Side-chain swaps in an antibody Fv modelled against an ArsR-type protein

The target was a bacterial HTH arsR-type domain-containing protein.

Target sequence: MNRVVTNIDDVATILKLLGDKTRLTMMALLDNKNCCVCELVEFFQMSQPAISQHLRKLKDAGLLNETKKAQWVFYSVNKEHEMYSLIQDILAHVPDQQEKLKELEEKGTRILCE

Starting Fv, with heavy and light chains each numbered sequentially: VH: QVQLQESGPGLVKPSETLSLTCTVSGGSISSSGQAWGWIRQPPGKGLEWIGSIYSSGYTLYNPSLKSRVTISVDTSKNQFSLKMNSMTAADTAVYYCARLGSTPTPGGPFWRIYGFAYWGQGTLVTVSS VL: QSALTQPPSVSGAPGQRVAISCTGSSADVRAYDAIHWYQQLPRTAPKLLIYGDENRLSGVPDRFSGSQSGTSASLVITGLQPEDEADYFCQSFDNSLGAKVFGTGTKVTVL

Here is the predicted structure of the unmutated complex.
């Protein structure tokens, strides 16, 4: 396994972005599943403007893909990002977020984005 | 203007390893924001992505081929390479190297990759005894 | 298996409009990345026409346009010309597979 560490400034930029608990948790969730803003609002129990601000920071660094479906926007992690190998290494230390999402679905509280 | 040229054997025996090289001219392979890929097309059929390599050294492979494919870069020769093990007749195809298009991100030093913007001419590789 | 389905062929007379669909096949597709479109003339390498669903590359005639809705995308050629007779492929990144995927390809025939 080759570790890709070639630019201190780029690594520092990624670490600053992911040093926020909300953004780190977002990346862990979105690496395995696309989500709309409504789902993230429900998951994090934060206001929509706060969620959107975090998403913008990640998107502006190229870390997210944004896909429109009808009037909804879905987000996923950009697995073609040049620093994705580092992101995977960081996320390997983050607890799996899918159990929390599954619990929300089981309670019928998850908003359907169509 | 960037140009890409595939080179390597046109004939490979079953079970052997294919080794192809893409020579890049008119630009540096190590320039930031650059990504490079291999795509193949069996005769008369569609396109199949094999894998890509990014300026950081990150590689991403087609899951259906991942167990037998390696893509690497030689910056001193301005080349990137494809190695594919255990070739079979089903691997007979035209093999293309390509550069992905990229645009800078608004918030940082990174780049967003889009489609394959520059293609080599392609080289036919036949797998036959 | 291919994740993007296109009609095998479409045809039109010169000057007419043709449309090529590109549709994701996964029931659980949560995110296809943006759709790119390629033209492949006979015995040549593919040529990128449109990236990011709708962005035409420099030098591509404006009779080519792209759009996207959900897991489906479309390439439209208006004012069809004889030189447009070619194979056309869509391409995206399938985030559930972690892979770039090409469409099945569409042969455009000019009658």
């Amino acid at each position: 396994m080759n570790r890709v560490v070639t630019n201190i400034d780029d690594v520092a930029t990624i670490l600053k972005l992911l040093g926020d608990k909300t953004r780190l948790t977002m990346m862990a969730l979105l690496d395995n599943k696309n989500c709309c803003v409504c789902e993230l609002v429900e998951f994090f129990q934060m206001s929509q403007p706060a969620i959107s601000q975090h998403l913008r920071k990640l998107k502006d660094a190229g870390l997210l893909n944004e896909t429109k479906k009808a009037q909804w926007v879905f987000y996923s992690v950009n697995k073609e990002h040049e620093m994705y190998s580092l992101i995977q290494d960081i996320l390997a230390h983050v607890p799996d977020q899918q159990e929390k999402l599954k619990e929300l679905e089981e309670k019928g509280t998850r908003i359907l984005c169509e | 203007q960037v140009q890409l040229q595939e080179s390597g054997p046109g004939l490979v025996k079953p079970s052997e390893t294919l080794s192809l090289t893409c020579t890049v001219s008119g630009g540096s392979i190590s320039s930031s924001g650059q990504a490079w890929g291999w795509i193949r097309q069996p005769p008369g059929k569609g396109l199949e992505w094999i894998g890509s390599i990014y300026s950081s050294g990150y590689t991403l492979y087609n899951p259906s081929l991942k167990s037998r494919v390696t893509i690497s870069v030689d910056t001193s020769k301005n080349q990137f390479s494809l190695k594919m093990n255990s070739m079979t007749a089903a691997d007979t195809a035209v093999y293309y190297c390509a550069r992905l298009g990229s645009t800078p991100t608004p918030g940082g030093p990174f780049w967003r990759i889009y489609g394959f913007a520059y293609w080599g001419q392609g080289t036919l590789v036949t797998v036959s005894s | 298996q291919s994740a993007l389905t296109q009609p095998p062929s479409v045809s039109g007379a010169p000057g007419q409009r043709v449309a090529i669909s590109c549709t994701g096949s996964s029931a659980d597709v949560r995110a296809y990345d943006a759709i790119h479109w390629y033209q492949q003339l006979p015995r040549t390498a593919p040529k990128l026409l449109i990236y990011g669903d709708e962005n035409r590359l420099s030098g591509v005639p404006d009779r080519f346009s792209g759009s996207q809705s959900g897991t489906s995308a479309s390439l439209v050629i208006t004012g069809l010309q004889p030189e447009d007779e070619a194979d056309y492929f869509c391409q995206s990144f399938d985030n559930s597979l972690g892979a770039k995927v090409f469409g099945t390809g569409t042969k455009v025939t000019v009658l």

Every structure and outcome described here reflects a computed prediction of the interface, and none was measured in a laboratory.

1. Heavy Pro106His left predicted binding about where it was in the starting design. In CDR-H3, the proline had rested against target Asp60. Histidine kept that contact and added a hydrogen bond between the two backbones, but this brought no evident gain, and proline was retained.

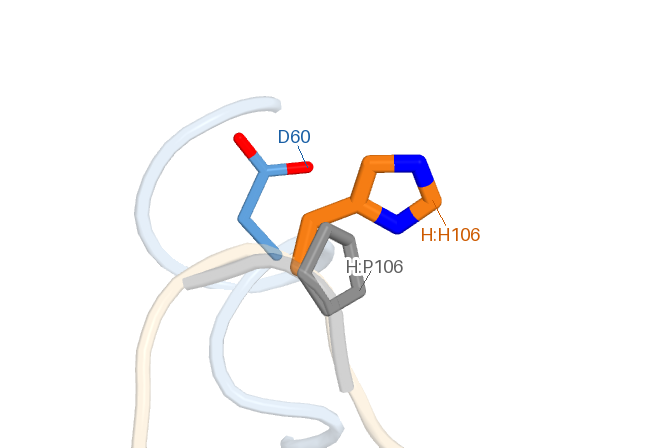
Heavy Pro106His beside target Asp60, with the old side chain in gray, the new one in orange and the target in blue. Only one of the repeated predictions is pictured each time, with dashes for its possible hydrogen bonds; the description keeps to bonds found in a majority of the models.

2. Heavy Leu60Glu made the modelled interaction far weaker. The CDR-H2 leucine had only grazed target Lys79 and Glu80, and with glutamate the Fv could not be placed reliably. Repulsion from target Glu80 was a plausible cause, although there was no dependable structure to show it.

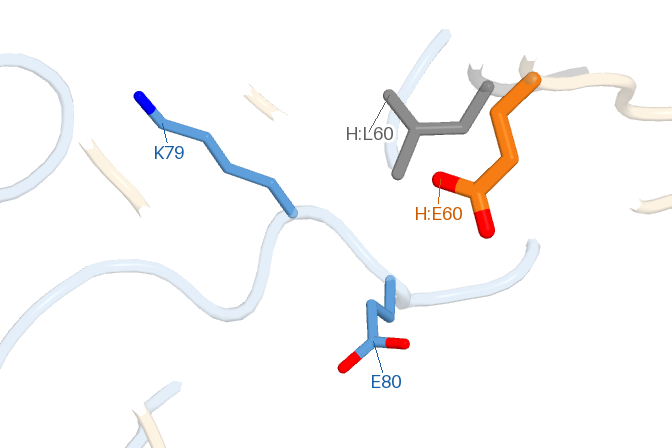
Heavy Leu60Glu with target Lys79 and Glu80.

3. Light Gly98Phe was predicted to be tolerated, without advantage. This CDR-L3 glycine had made no consistent contact, whereas phenylalanine lay against target Lys79 and Tyr84. Elsewhere, heavy Arg112 gained a hydrogen bond to the backbone of target Gly62, while the backbone of light Asn95 lost one to target Lys79. These changes may have cancelled out, and the swap was not kept.

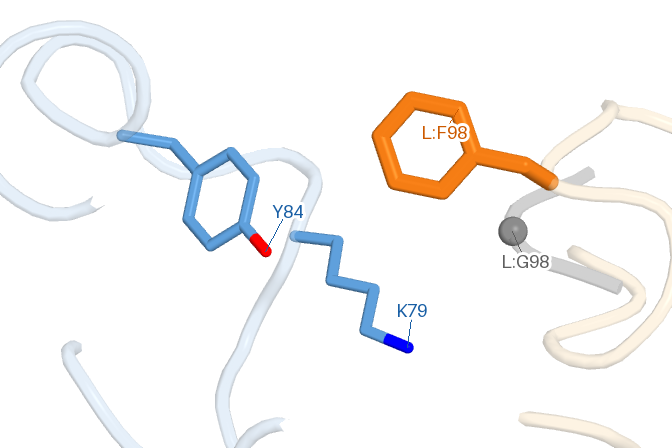
Light Gly98Phe with target Lys79 and Tyr84.

4. With heavy Tyr54Thr, predicted binding was weaker. The CDR-H2 tyrosine had hydrogen-bonded to target Glu80 and packed against both Glu80 and Glu82. Threonine, presumably too short to place its hydroxyl equally well, kept only the Glu80 packing. Despite some new contacts elsewhere, heavy Tyr58 lost its bond to the backbone of target Lys79, and light Phe93 came away from target Lys79 and Glu80, suggesting that the original ring helped seat the Fv on this loop.

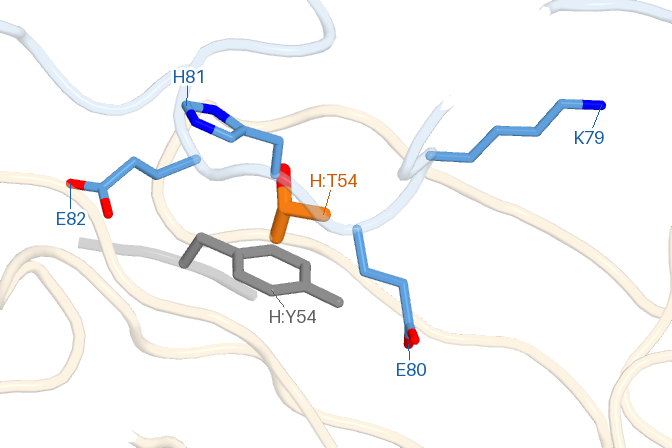
Heavy Tyr54Thr beside the target stretch from Lys79 to Glu82.

5. With light Asp33Glu, predicted binding was stronger. The CDR-L1 aspartate had packed against target Asn65 while lying near the like charge of target Glu80. Glutamate, longer by one methylene, preserved the packing, no longer sat close to that charge and formed a hydrogen bond to target Ser76. The extra reach probably gave the carboxylate a more suitable environment. This became the best design so far.

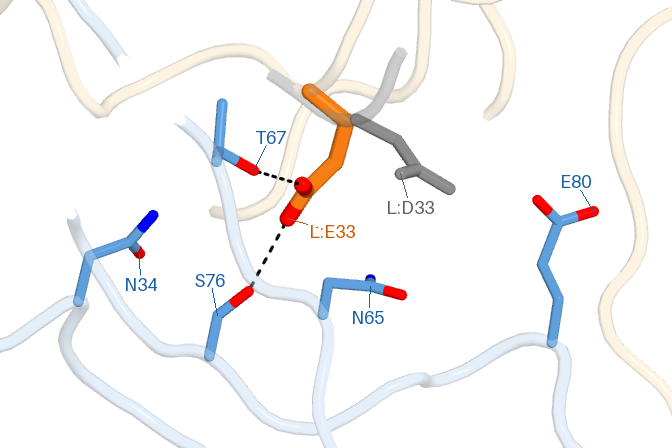
Light Asp33Glu among target Asn34, Asn65, Thr67, Ser76 and Glu80.

6. Light Tyr32Phe made no appreciable difference to the modelled interaction. The CDR-L1 tyrosine had merely brushed target Lys69, and phenylalanine was similarly peripheral to target Thr67 and Lys69, so the hydroxyl appeared dispensable. Heavy Pro109 picked up a contact with target Thr13, but the swap was not carried forward.

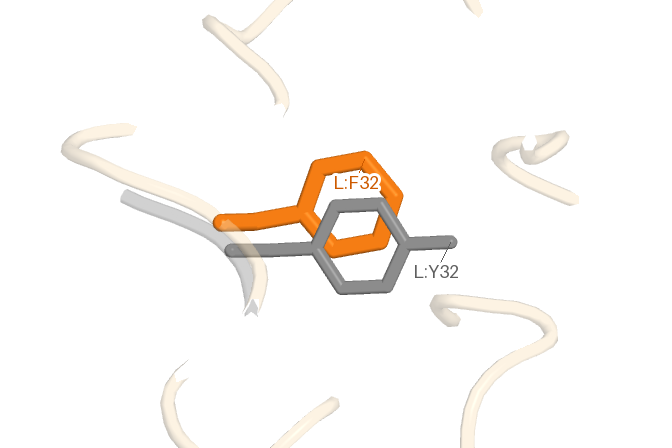
Light Tyr32Phe, with no target residue near enough to be drawn.

7. Heavy Gly57Trp + light Arg30Val + light Glu33Val was expected to bind about as well as the best design so far. In CDR-L1, the valines gave up the arginine's salt bridge to target Glu39 and its contacts with target Asn34 and Phe74, along with the glutamate's hold on target Asn65 and Ser76. In CDR-H2, the tryptophan met target Val5, and heavy Ser55 gained a hydrogen bond to target Glu82. Heavy-chain gains may have offset light-chain losses, but the effects could not be separated, and none of the swaps was kept.

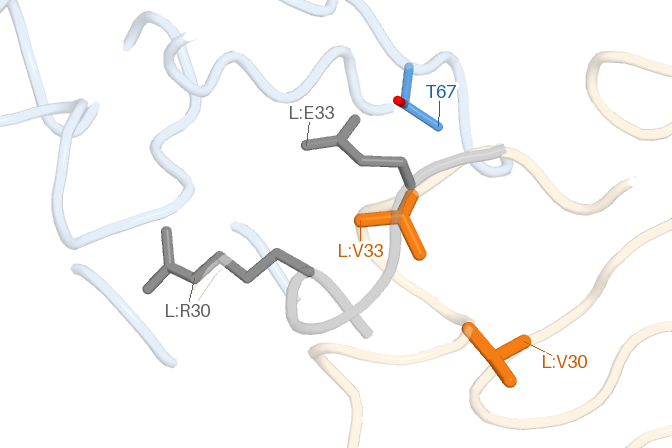
Light Arg30Val + light Glu33Val near target Thr67, with the previous binder superimposed on the new pose.

8. The calculation disfavored heavy Tyr58Glu. This CDR-H2 tyrosine had lain against target Tyr84 and Ser85 and hydrogen-bonded to the backbone of target Lys79. Glutamate offered only a hydrogen bond to Ser85, which apparently could not replace a broad ring able to pack and bond at the same time.

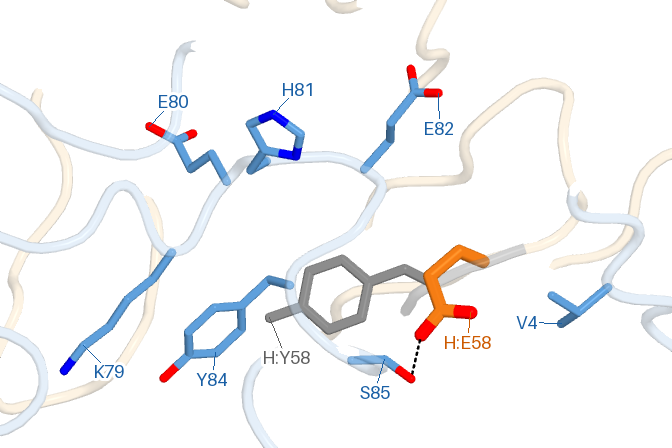
Heavy Tyr58Glu with target residues including Lys79, Tyr84 and Ser85.

9. Heavy Arg112Ser + light Val29Ala + light Tyr32Ala was predicted to be severely damaging. The CDR-H3 arginine had hydrogen-bonded to target Asn65 and the backbone of target Leu64. In CDR-L1, the valine had packed against target Lys69, which the tyrosine only skimmed. With all three shortened, no credible binding arrangement emerged. Loss of the arginine's long polar reach was a reasonable explanation, but its share was not isolated.

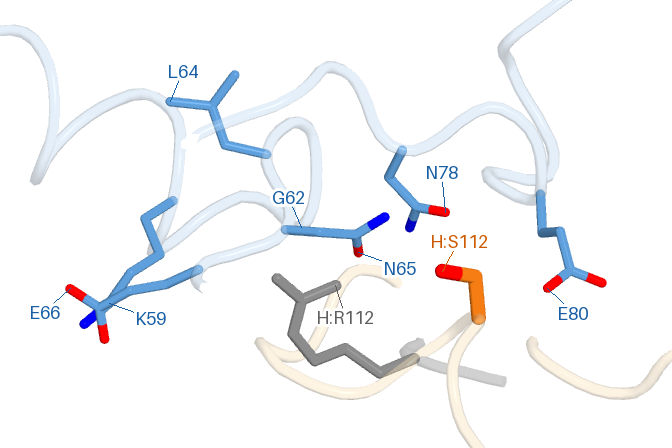
Heavy Arg112Ser, superimposed on the earlier pose, with target residues including Lys59, Leu64 and Asn65.

10. Heavy Trp111Lys was neutral in the calculation and was not adopted. Both residues made only glancing contact with target Glu82. Although it lay in CDR-H3 between the closely engaged heavy Phe110 and Arg112, this large aromatic side chain seemed to contribute little to the interface.

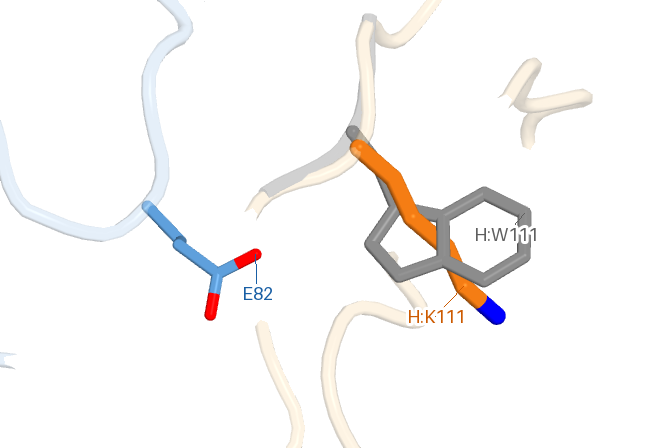
Heavy Trp111Lys with target Glu82.

11. Heavy Leu100Arg + heavy Phe110Leu + light Asn95Arg was expected to be a much weaker binder. In CDR-H3, the phenylalanine had nestled between target Asp10, Thr13 and Ile14 on a helix and His81, Glu82 and Met83 on a loop, while heavy Leu100 had made no persistent target contact. The backbone of the CDR-L3 asparagine had bonded to target Lys79. The new design had no well-defined pose, so the effect of removing the ring could not be distinguished from that of adding two bulky positive charges.

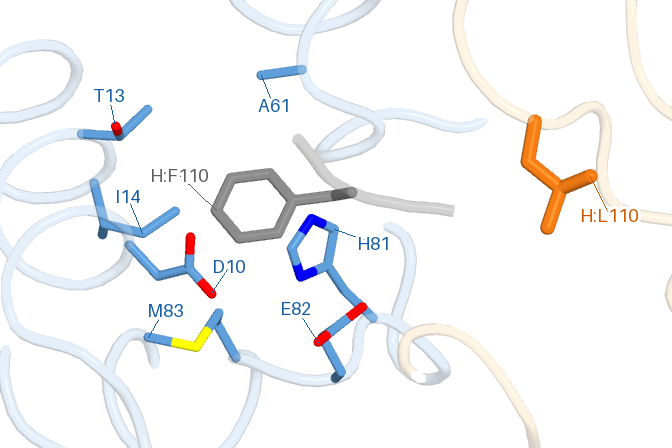
Heavy Phe110Leu, superimposed on the earlier pose, with target residues including Asp10, Ile14, His81 and Met83.

12. After heavy Thr105Met, predicted binding was essentially unchanged. The CDR-H3 threonine had touched target Ala61, and the longer methionine spread onto the neighboring Asp60 and Gly62 as well. Covering more of this surface brought no apparent benefit, and threonine stayed.

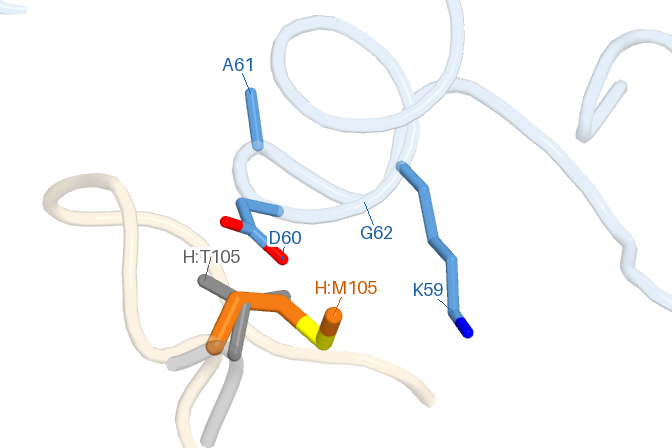
Heavy Thr105Met beside target Lys59, Asp60, Ala61 and Gly62.

13. Heavy Phe110Leu, now made alone, greatly weakened the modelled interaction. Leucine still reached target Asp10, Thr13 and His81 and also touched Ala61, but it lost Ile14, Glu82 and Met83. Hydrophobicity therefore seemed insufficient, and a large, flat ring was probably needed to span the helix and loop. This swap could by itself have accounted for the poor result of design 11, although that did not show the other two to be harmless.

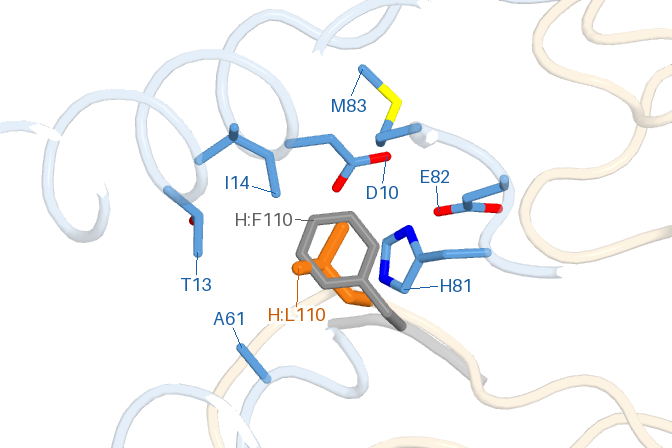
Heavy Phe110Leu among target Asp10, Thr13, Ile14, Ala61, His81, Glu82 and Met83.

14. Heavy Gly57Asp was predicted to be advantageous. This CDR-H2 position remained at the fringe, with glycine just reaching target Val4 and aspartate just reaching target Asn2. Farther away, heavy Arg112 and light Gln68 gained hydrogen bonds to the backbones of target Lys59 and Ala70, respectively, and heavy Tyr54 stopped packing against target Glu82. The aspartate's own contacts did not explain the improvement. It joined light Glu33 in the best design so far.

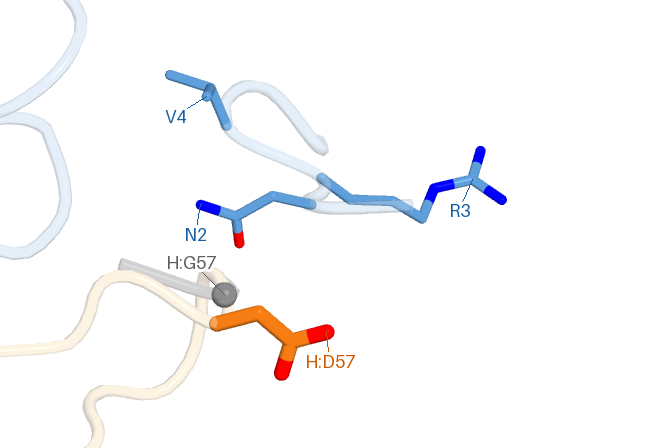
Heavy Gly57Asp with target Asn2, Arg3 and Val4.

15. Heavy Ser56Leu + heavy Phe110Ile + heavy Arg112Phe was strongly disfavored by the calculation. In CDR-H2, leucine exchanged the serine's bond to the backbone of target Glu82 for packing against target Val4 and Met83. In CDR-H3, isoleucine retained only target His81 from the ring's former site, while the new phenylalanine touched target Gly62 but could not reproduce the arginine's bonds to target Lys59, Leu64 and Asn65. A new salt bridge between heavy Asp57 and target Arg3 did not compensate. Design 13 suggested that losing the ring at heavy position 110 contributed, though the other swaps may also have mattered.

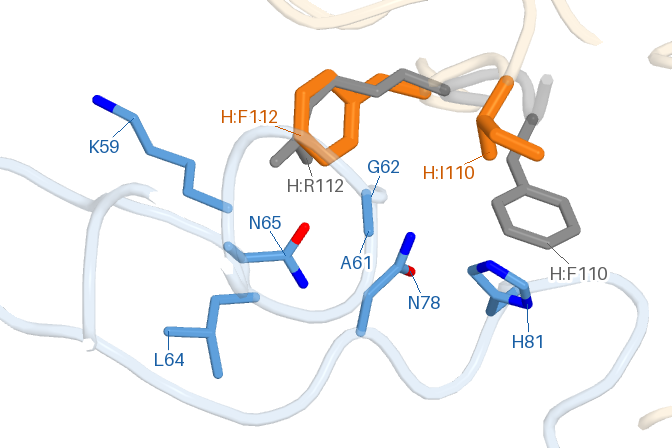
Heavy Phe110Ile + heavy Arg112Phe with target residues including Lys59, Gly62, Leu64, Asn65 and His81.

16. For heavy Tyr54Leu + heavy Leu60Ile + heavy Gly108Val, predicted binding was far weaker. Of the original residues, only the tyrosine had been closely engaged, at target Glu80. The leucine had bordered target Lys79 and Glu80, and the CDR-H3 glycine target Asp60. No trustworthy complex was obtained. Loss of the tyrosine's hydrogen bond would fit design 4, and valine might have restricted the CDR-H3 backbone, but neither cause was established.

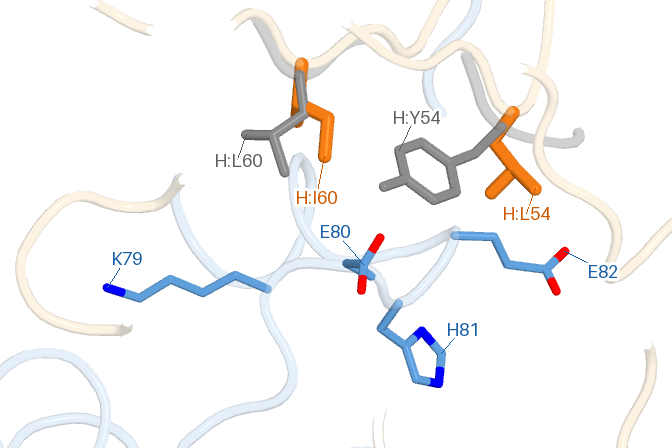
Heavy Tyr54Leu + heavy Leu60Ile, superimposed on the earlier pose, beside target Lys79 to Glu82.

17. Heavy Ser32Arg + heavy Gly107Leu + light Ala34Ser strengthened the modelled interaction. The CDR-H1 serine had lacked a stable partner, whereas arginine formed salt bridges with target Asp10 and Glu82. In CDR-H3, leucine preserved the glycine's backbone hydrogen bond with target Asp60 and added packing against it. The CDR-L1 position stayed marginal, with serine grazing target Glu66 as well as Thr67. Charge pairing and added packing were both plausible contributors, but no swap was tested alone, and all three were kept.

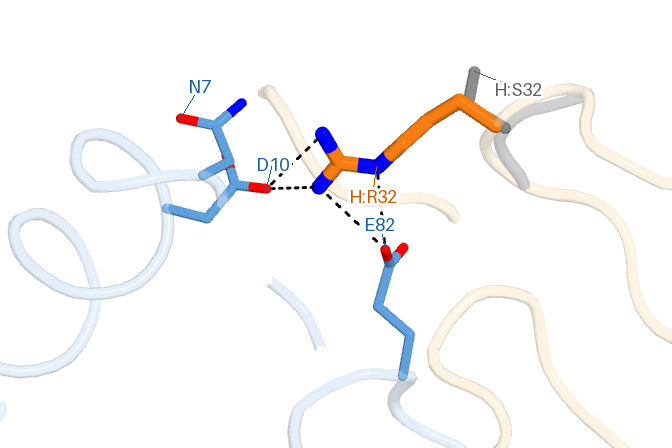
Heavy Ser32Arg with target Asn7, Asp10 and Glu82.

Design 17 was the best overall and was expected to be a far stronger binder than the starting Fv. It carried heavy Ser32Arg + heavy Gly57Asp + heavy Gly107Leu + light Asp33Glu + light Ala34Ser, and its interface was predicted with confidence.

Final sequence: VH: QVQLQESGPGLVKPSETLSLTCTVSGGSISSRGQAWGWIRQPPGKGLEWIGSIYSSDYTLYNPSLKSRVTISVDTSKNQFSLKMNSMTAADTAVYYCARLGSTPTPLGPFWRIYGFAYWGQGTLVTVSS VL: QSALTQPPSVSGAPGQRVAISCTGSSADVRAYESIHWYQQLPRTAPKLLIYGDENRLSGVPDRFSGSQSGTSASLVITGLQPEDEADYFCQSFDNSLGAKVFGTGTKVTVL

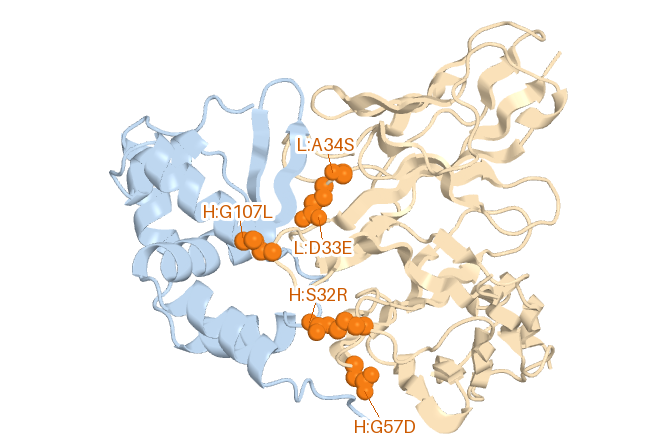
The whole final complex, with the target in pale blue, the binder in pale orange and the side chains that differ from the start as orange spheres.

Taken together, the predictions favored a binder with aromatic side chains around the target segment from Lys79 to Ser85. The clearest preference was for phenylalanine at heavy 110, bridging this segment and the helix bearing target Ile14. Tyrosines were favored at heavy 54 and 58, where they combined packing with hydrogen bonds to target Glu80 and Lys79. Light Phe93, Asn95 and Lys100 engaged the same loop, and heavy Arg112 supplied hydrogen bonds to target Lys59, Leu64 and Asn65, although none of these binder residues was varied alone.

Around this core, the calculation favored well-placed charged side chains. Glutamate was preferred to aspartate at light 33, where it reached target Ser76, and aspartate to glycine at heavy 57, where it paired with target Arg3 in the final model. Arginine at heavy 32, facing target Asp10 and Glu82, and leucine at heavy 107 were supported only as part of a combination. The single swaps at heavy 105, 106 and 111 and at light 32 and 98 made little difference, even when they added contacts. The predictions argued against an aliphatic residue at heavy 110, against giving up the tyrosine at heavy 54 or 58, against an acid at heavy 60 near target Glu80 and, less certainly, against replacing heavy Arg112.